The target was a transcriptional regulator from Hyphomicrobiales, or possibly one domain of that protein. The site of interest was a mostly helical surface on which nonpolar side chains lay among charged and polar ones.

Target sequence: MVAMSDSDLSSEAKCGEVLRDYLASVDKTMLERLVIDAIREHRCLLESDQLLHEEWQRAATSPSVPQEHAEALRAHCLDRQQATAAQQEVLSYMLNLLGYIPNVPTD

The starting design was a minibinder of 76 residues with four helices: SSIMKMIIREAVKDPEAARKFKKVLKKFAEEYLEENGLSALVDYVIDLFIKEQAEAEDDLNDYEVFMEFIELLENN

Predicted structure:
């Protein structure tokens, strides 16, 4: 059985509600700009999350690194992955509102 | 929350975006206050602030943007 904090979910839900109402109220030009920025942010988050994961892997396999440090890195990795997943959910909603995937050049 | 940060940045730069975002916040705050009371509304505002502060990179810039937006709300 999964244990969840109702108060944490309630705060996220309320912030998410304001966010979604605003996104639904803006014109397509503004929405597209926000989507392009969000896609770029998402790419950066994935890259950063991967680098942090690799740092944890090195720490977890090194005998000279205290276990407490490796566990802190692991906890940080999981927190970052949850934040990235939450951002991706909002980005998916924005793409659904926009109705197409804009061209976002790499760099 | 990183998308909330983007929205707030646009609101600081663009008065039209600020007006639209303030309208949404006001609507939500009125509905929220009726359902939940004043202390919950305060928690909601604090949550917006804390989430902007907890985001990585450019935290000082994001804090300044958030504080400017709060001042905009207080003066209008």
């Amino acid at each position: 059985m999964v244990a969840m904090s109702d108060s944490d979910l309630s705060s996220e839900a309320k912030c998410g509600e304001v966010l979604r109402d605003y996104l639904a109220s803006v014109d397509k030009t503004m929405l597209e700009r926000l989507v392009i920025d969000a896609i770029r942010e998402h790419r950066c988050l994935l890259e950063s999350d991967q680098l942090l994961h690799e740092e944890w892997q090195r720490a977890a396999t090194s005998p000279s690194v205290p276990q407490e440090h490796a566990e802190a890195l692991r906890a940080h990795c999981l927190d970052r992955q949850q934040a990235t997943a939450a951002q991706q959910e909002v980005l998916s909603y924005m793409l659904n509102l926009l109705g197409y995937i804009p061209n976002v050049p790499t760099d | 929350s990183s998308i909330m940060k983007m929205i707030i940045r646009e609101a600081v730069k663009d008065p039209e975006a600020a007006r639209k975002f303030k309208k949404v916040l006001k609507k939500f705050a009125e509905e929220y206050l009726e359902e939940n009371g004043l202390s919950a509304l305060v928690d909601y505002v604090i949550d917006l602030f804390i989430k902007e502060q907890a985001e990585a990179e450019d935290d000082l810039n994001d804090y300044e943007v958030f504080m400017e937006f709060i001042e905009l709300l207080e003066n209008n």

All structures here were modeled, and every statement about binding is a prediction drawn from a computed interface, with no measurement behind it. Each mutant was made from the parent sequence, meaning the best design up to that point, and was compared with it.

The first mutant changed L to H at position 48 and K to R at position 51, both in binder helix 3. Predicted binding was about the same. The pair made one side chain more polar and kept the positive charge of the other, but neither this mutant nor the starting design could be placed reliably on the target. The parent sequence stayed as it was.

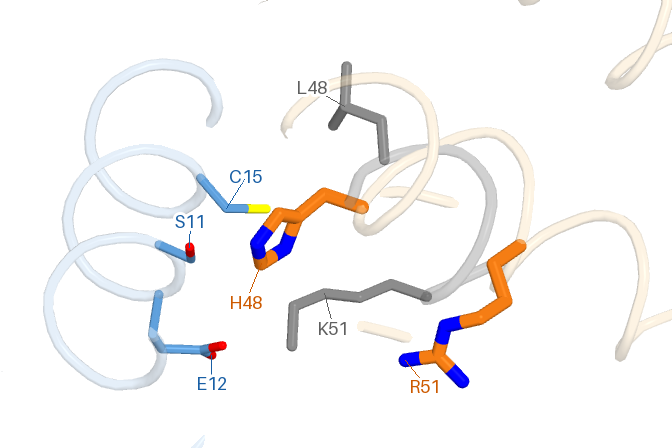
L to H at position 48 and K to R at position 51, with old side chains in gray, new ones in orange, and target S11, E12 and C15 in blue. Each close-up shows one of several predicted models, with close polar atoms joined by dashes; only those that persist from model to model count as bonds in the text.

Changing Y to L at position 63, in helix 4, had a roughly neutral predicted effect. An aromatic ring and its hydroxyl gave way to a smaller aliphatic group, and the binder still had no settled position from which to read contacts.

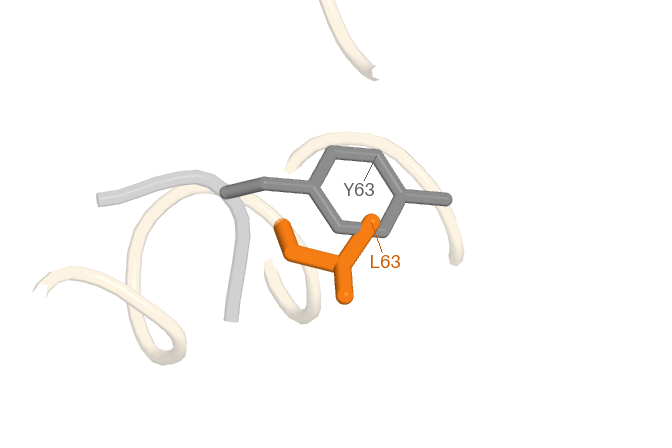
Y to L at position 63, with no target residue near enough to draw.

The next mutant combined I to M at position 7 with Y to N at position 32, and it ranked lower. Helix 1 received a more flexible side chain, and helix 2 a small polar one that generally suits helices poorly. Either could have contributed, but there were no dependable contacts to decide between them.

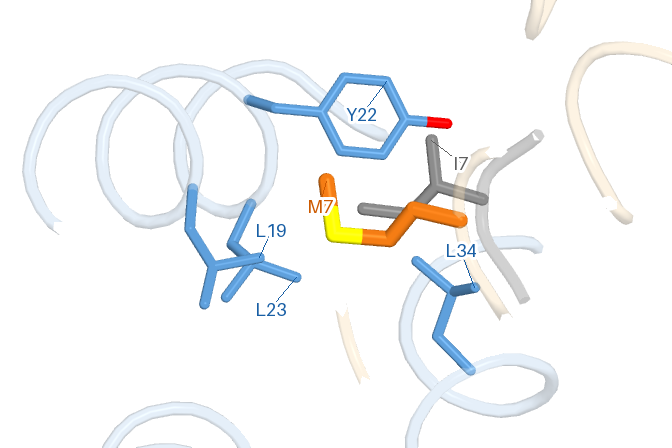
I to M at position 7, with target L19, Y22, L23 and L34.

S to T at position 2, together with A to H at position 17, was computed to be unfavorable. Both added bulk, one in the binder's N-terminal loop and one in helix 2. The docking remained uncertain, leaving the loss unexplained.

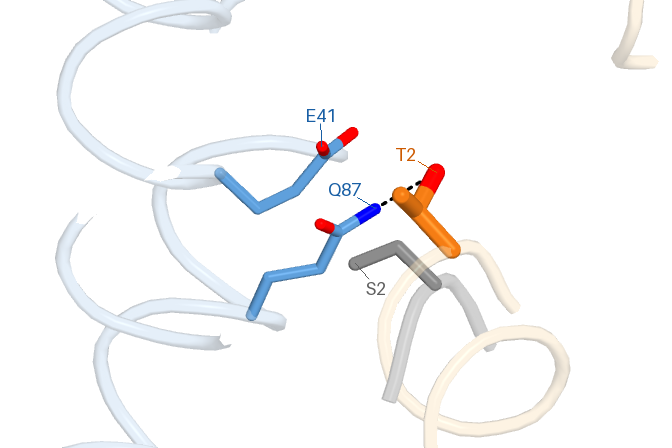
S to T at position 2, with target E41 and Q87.

Pairing A to V at position 11, in helix 1, with Y to L at position 63 left predicted binding essentially unchanged. Again no well-defined complex emerged, and the starting design remained the parent sequence.

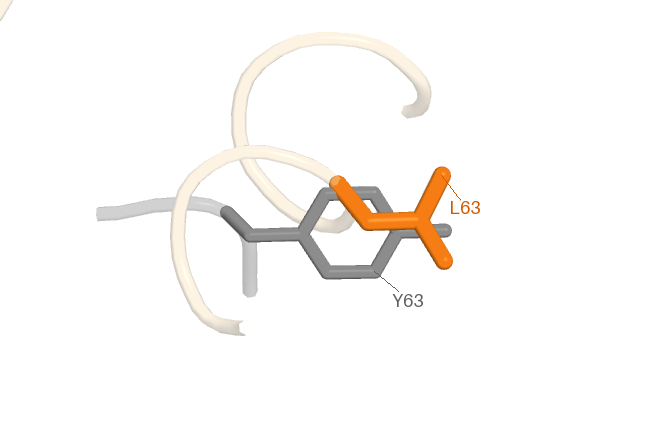
Y to L at position 63 in the double mutant, with no target residue close enough to appear.

M to I at position 6 and A to G at position 56 were together predicted to strengthen binding. The binder now took up a definite position, with I6 of helix 1 resting against target D37, A38 and E41. Two of these are acidic, but their side chains have carbon stems that, along with an alanine methyl, can seat a compact nonpolar group. Binder G56, in a loop, made no consistent contact with the target. This suggested a direct role for I6, although glycine can alter loop geometry and neither substitution was tested alone. Both were carried forward.

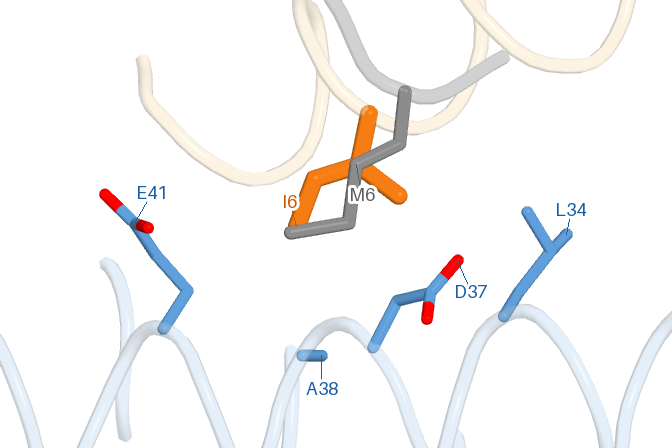
M to I at position 6, with target L34, D37, A38 and E41.

On this new parent sequence, V to A at position 12 with Y to L at position 63 made predicted binding much weaker. Neither original residue had been in steady contact with the target, yet the mutant could no longer be docked reliably. Both substitutions removed bulk and might have loosened the binder's own packing.

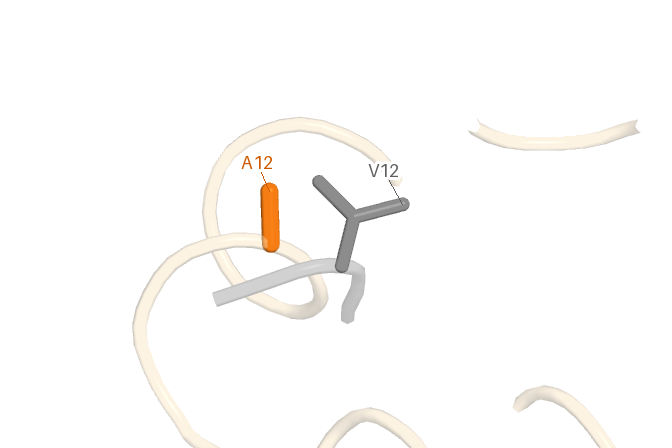
V to A at position 12, with no target residue within drawing range.

For E to K at position 71, the predicted effect was negative. Binder E71, in helix 4, had no regular partner on the target, and reversing its charge left the placement uncertain. Direct contacts did not explain the result, though longer-range electrostatics might have played a part.

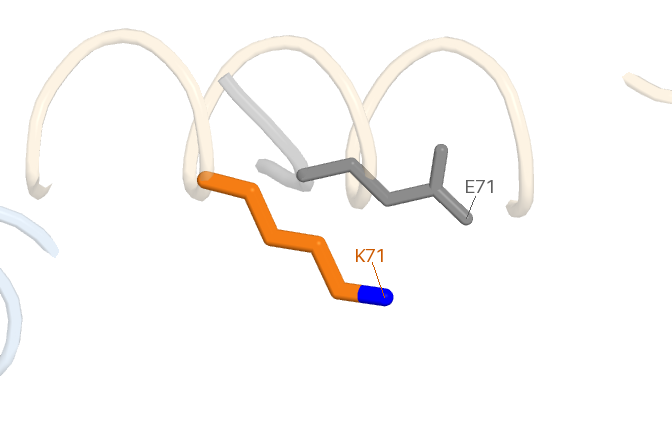
E to K at position 71, overlaid on the parent sequence's pose, with no target residue near enough to show.

Y to L at position 63 was then tried alone, and the mutant ranked far lower. This substitution was thus enough to undo the defined binding mode, even though binder Y63 had no persistent target contact. The ring may have helped hold the binder in a suitable shape. Its earlier neutrality probably reflected a starting design with no settled binding mode to lose.

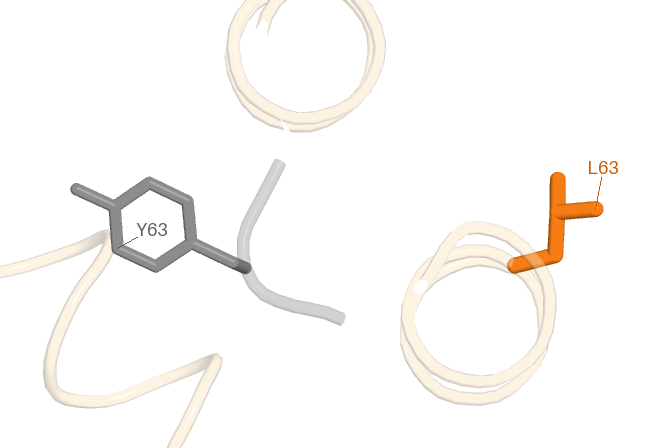
Y to L at position 63, laid onto the parent sequence's pose, with no target residue close enough to draw.

L to I at position 25 was computed to be strongly unfavorable. Binder L25, in helix 2, had lain against target V18, whereas the mutant had no reliable placement. The two side chains have the same atoms, but isoleucine branches next to the backbone, and that difference in shape may have disturbed the packing around the helix.

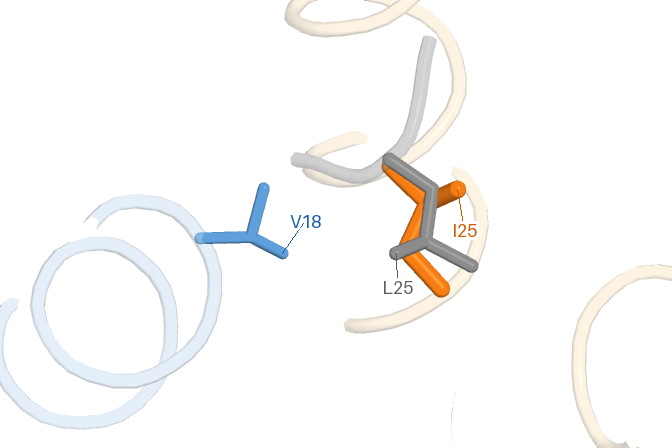
L to I at position 25, with target V18.

With V to A at position 45, in helix 3, predicted binding was much stronger. Neither side chain steadily touched the target, but the binder shifted on the site. New contacts formed between binder I6 and target L34, binder D62 and target L19, and binder Y63 and target S11. Meanwhile binder I3, I7 and L25 lost their packing against target L91, L19 and V18, respectively. Alanine is smaller than valine and more at home in a helix, so it plausibly let the bundle settle into a better fit. The substitution joined the parent sequence.

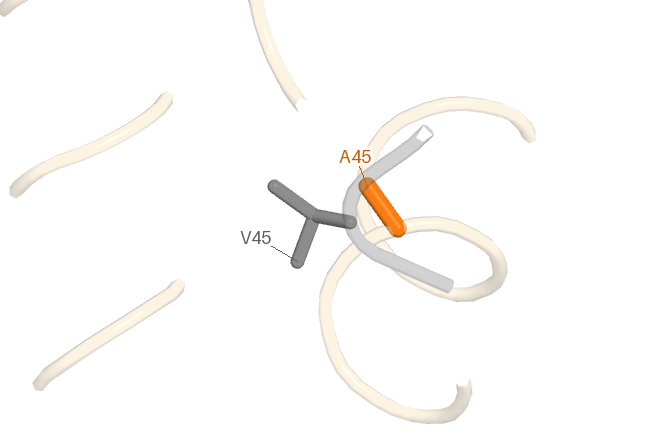
V to A at position 45, with the old binder laid onto the new pose and no target residue near enough to draw.

The combination of A to V at position 11 and Y to L at position 63 came up again, and its predicted effect was strongly negative. Binder A11 had made no steady contact, while Y63 now lay against target S11 and E12. The mutant lost its defined position. Removal of the ring was the likelier cause, but this pair alone could not establish that.

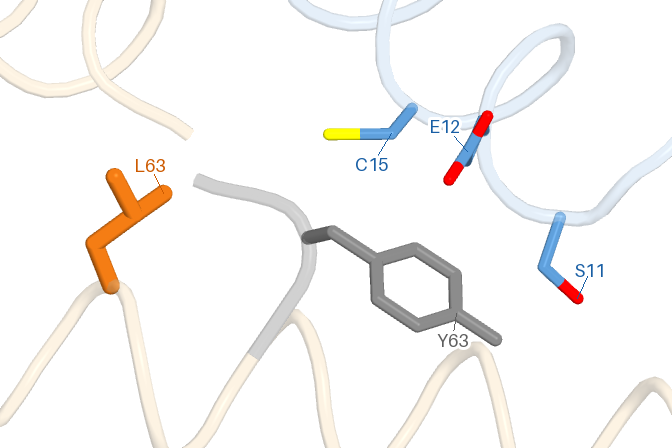
Y to L at position 63 in the double mutant, overlaid on the parent sequence's pose, with target S11, E12 and C15.

By itself, Y to L at position 63 was predicted to weaken binding greatly. The docking again became uncertain, so no change at position 11 was needed for such a loss. Leucine probably could not replace the broad, polar-tipped surface that tyrosine offered to target S11 and E12, or any support it gave to the binder's fold.

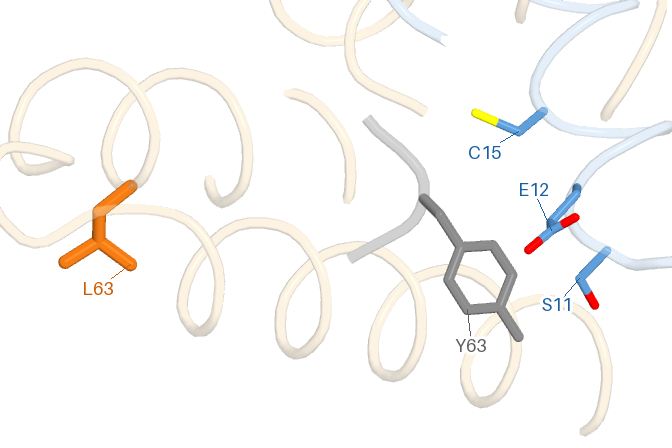
Y to L at position 63 alone, overlaid on the parent sequence's pose, with target S11, E12 and C15.

A mutant with F to I at position 66 ranked far lower. Binder F66, one helical turn from Y63, had covered target K14, C15 and V18, and no dependable complex was found with I66. A flat ring can span a lysine's carbon chain and the nonpolar groups beside it, a reach that the shorter isoleucine presumably lacked.

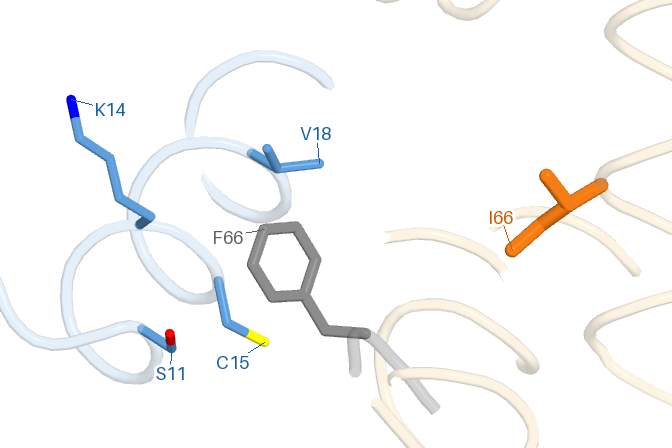
F to I at position 66, laid onto the parent sequence's pose, with target S11, K14, C15 and V18.

On its own, A to V at position 11 was computed to be favorable. Binder A11 had not steadily reached the target, while V11 just grazed target Y22. Elsewhere, a salt bridge between binder D14 and target R33 was lost. Extra nonpolar surface beside the ring may have helped, though so light a touch was an incomplete explanation. The substitution was kept, and its benefit had evidently been masked when it was paired with L63 on the same parent sequence.

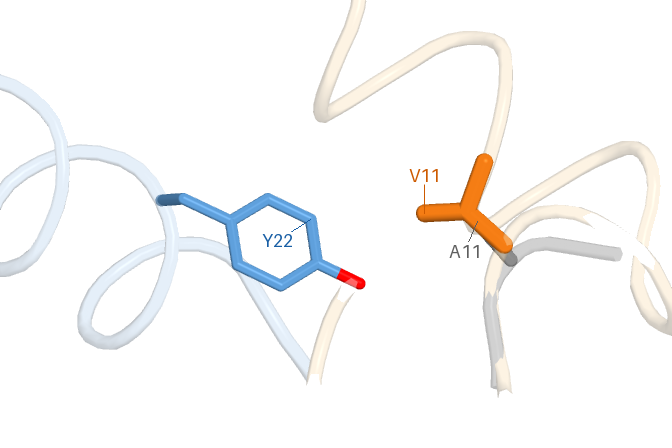
A to V at position 11, with target Y22.

I to L at position 7 made predicted binding much weaker. Binder I7 had sat against target Y22 and L23, and L7 kept Y22 but traded L23 for L34. Binder V11 and A17 gained packing on target Y22 and M30, respectively. However, binder S1 lost its backbone hydrogen bonds to target E41 and Q87, and binder I6 parted from target L34. The altered branching seemed to reseat helix 1 at the expense of the contacts at its N-terminal end.

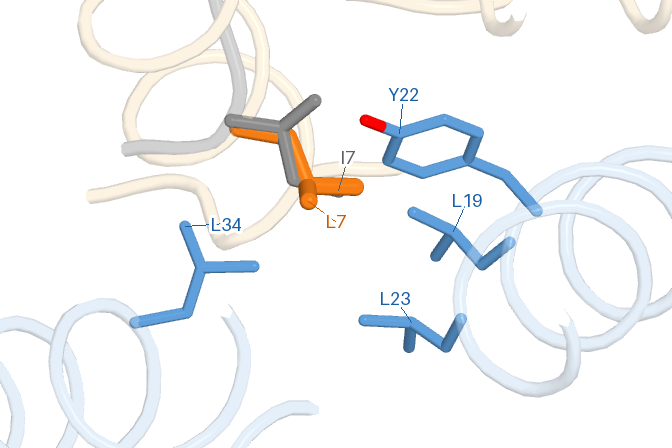
I to L at position 7, with target L19, Y22, L23 and L34.

The predicted effect of I to P at position 3 was strongly negative. Binder I3 had nestled against target Q87, V90 and M94, of which P3 retained only V90. The binder shifted, bringing its M4 onto target C15 and V18 and its I6 onto target A86, while its S1 lost packing on target E41 and the hydrogen bonds to E41 and Q87. Proline has a short reach, constrains the backbone and lacks an amide hydrogen, any of which could have displaced the N terminus.

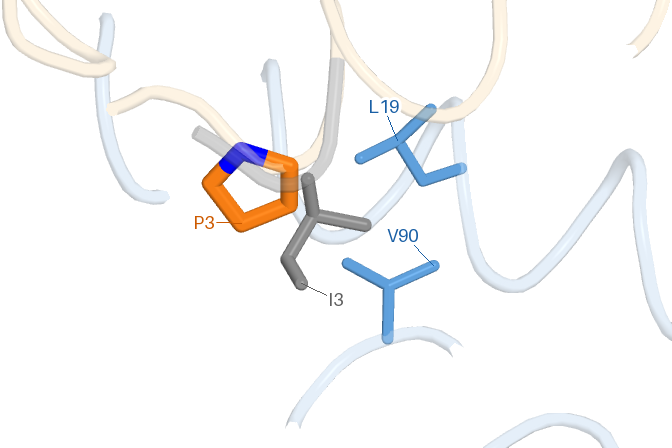
I to P at position 3, with the old binder laid onto the new pose, alongside target L19 and V90.

E to W at position 10, combined with L to W at position 25, was predicted to weaken binding sharply. Binder E10 had leaned on target M30 and L34 and formed a salt bridge with R33, despite lying near the like charge of D37. Binder L25 had only brushed target V18. With both tryptophans, the binder had no clear placement. The lost charge pair and crowding by the large rings were both plausible causes, and the two substitutions were not separated.

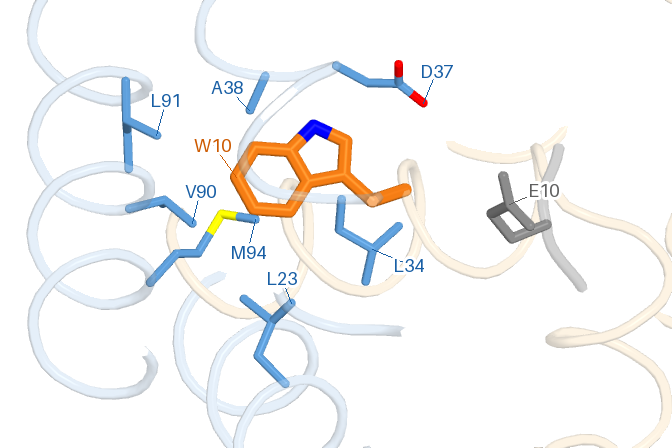
E to W at position 10, overlaid on the parent sequence's pose, with target L23, L34, D37, A38, V90, L91 and M94.

The best design overall carried M to I at position 6, A to V at position 11, V to A at position 45 and A to G at position 56. Its predicted binding was far stronger than that of the starting design, and its interface was modeled with confidence.

Final sequence: SSIMKIIIREVVKDPEAARKFKKVLKKFAEEYLEENGLSALVDYAIDLFIKEQAEGEDDLNDYEVFMEFIELLENN

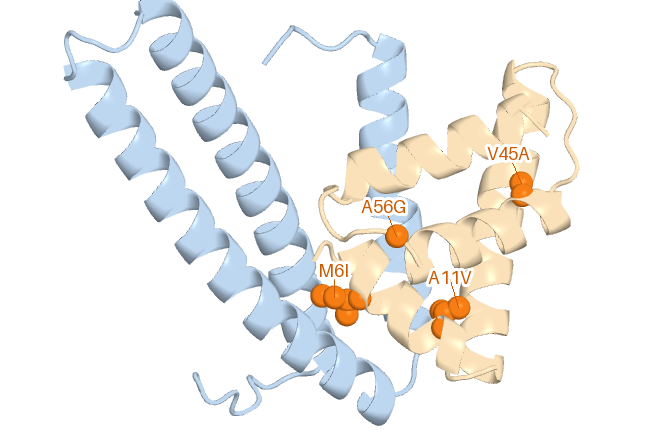
The whole final complex, with the target in pale blue, the binder in pale orange, and side chains that differ from the start as orange spheres.

Taken together, the predictions favored a binder that presented closely fitted aliphatic side chains along helix 1. Binder I3 met target Q87, V90 and M94; I6 met target L34, D37, A38 and E41; and I7 met target Y22 and L23. Polar contacts flanked this strip, with the backbone of binder S1 hydrogen-bonded to target E41 and Q87 and acidic E10 paired with target R33. On helix 4, aromatic rings were preferred, with Y63 against target M4, S11 and E12, and F66 against target K14, C15 and V18. Binder K20, F21, V24 and F28 of helix 2 added cover around target V18 and Y22, although those positions were never varied.

At the edge of the interface and behind it, the predictions favored valine at binder position 11, leucine at 25 and the small alanine at 45. They argued against aliphatic replacements for the helix 4 rings, proline at position 3, lysine at 71, and the pair of tryptophans at 10 and 25. They also disfavored exchanging isoleucine and leucine at positions 7 and 25, where side-chain shape appeared to matter even when size and nonpolar character were preserved.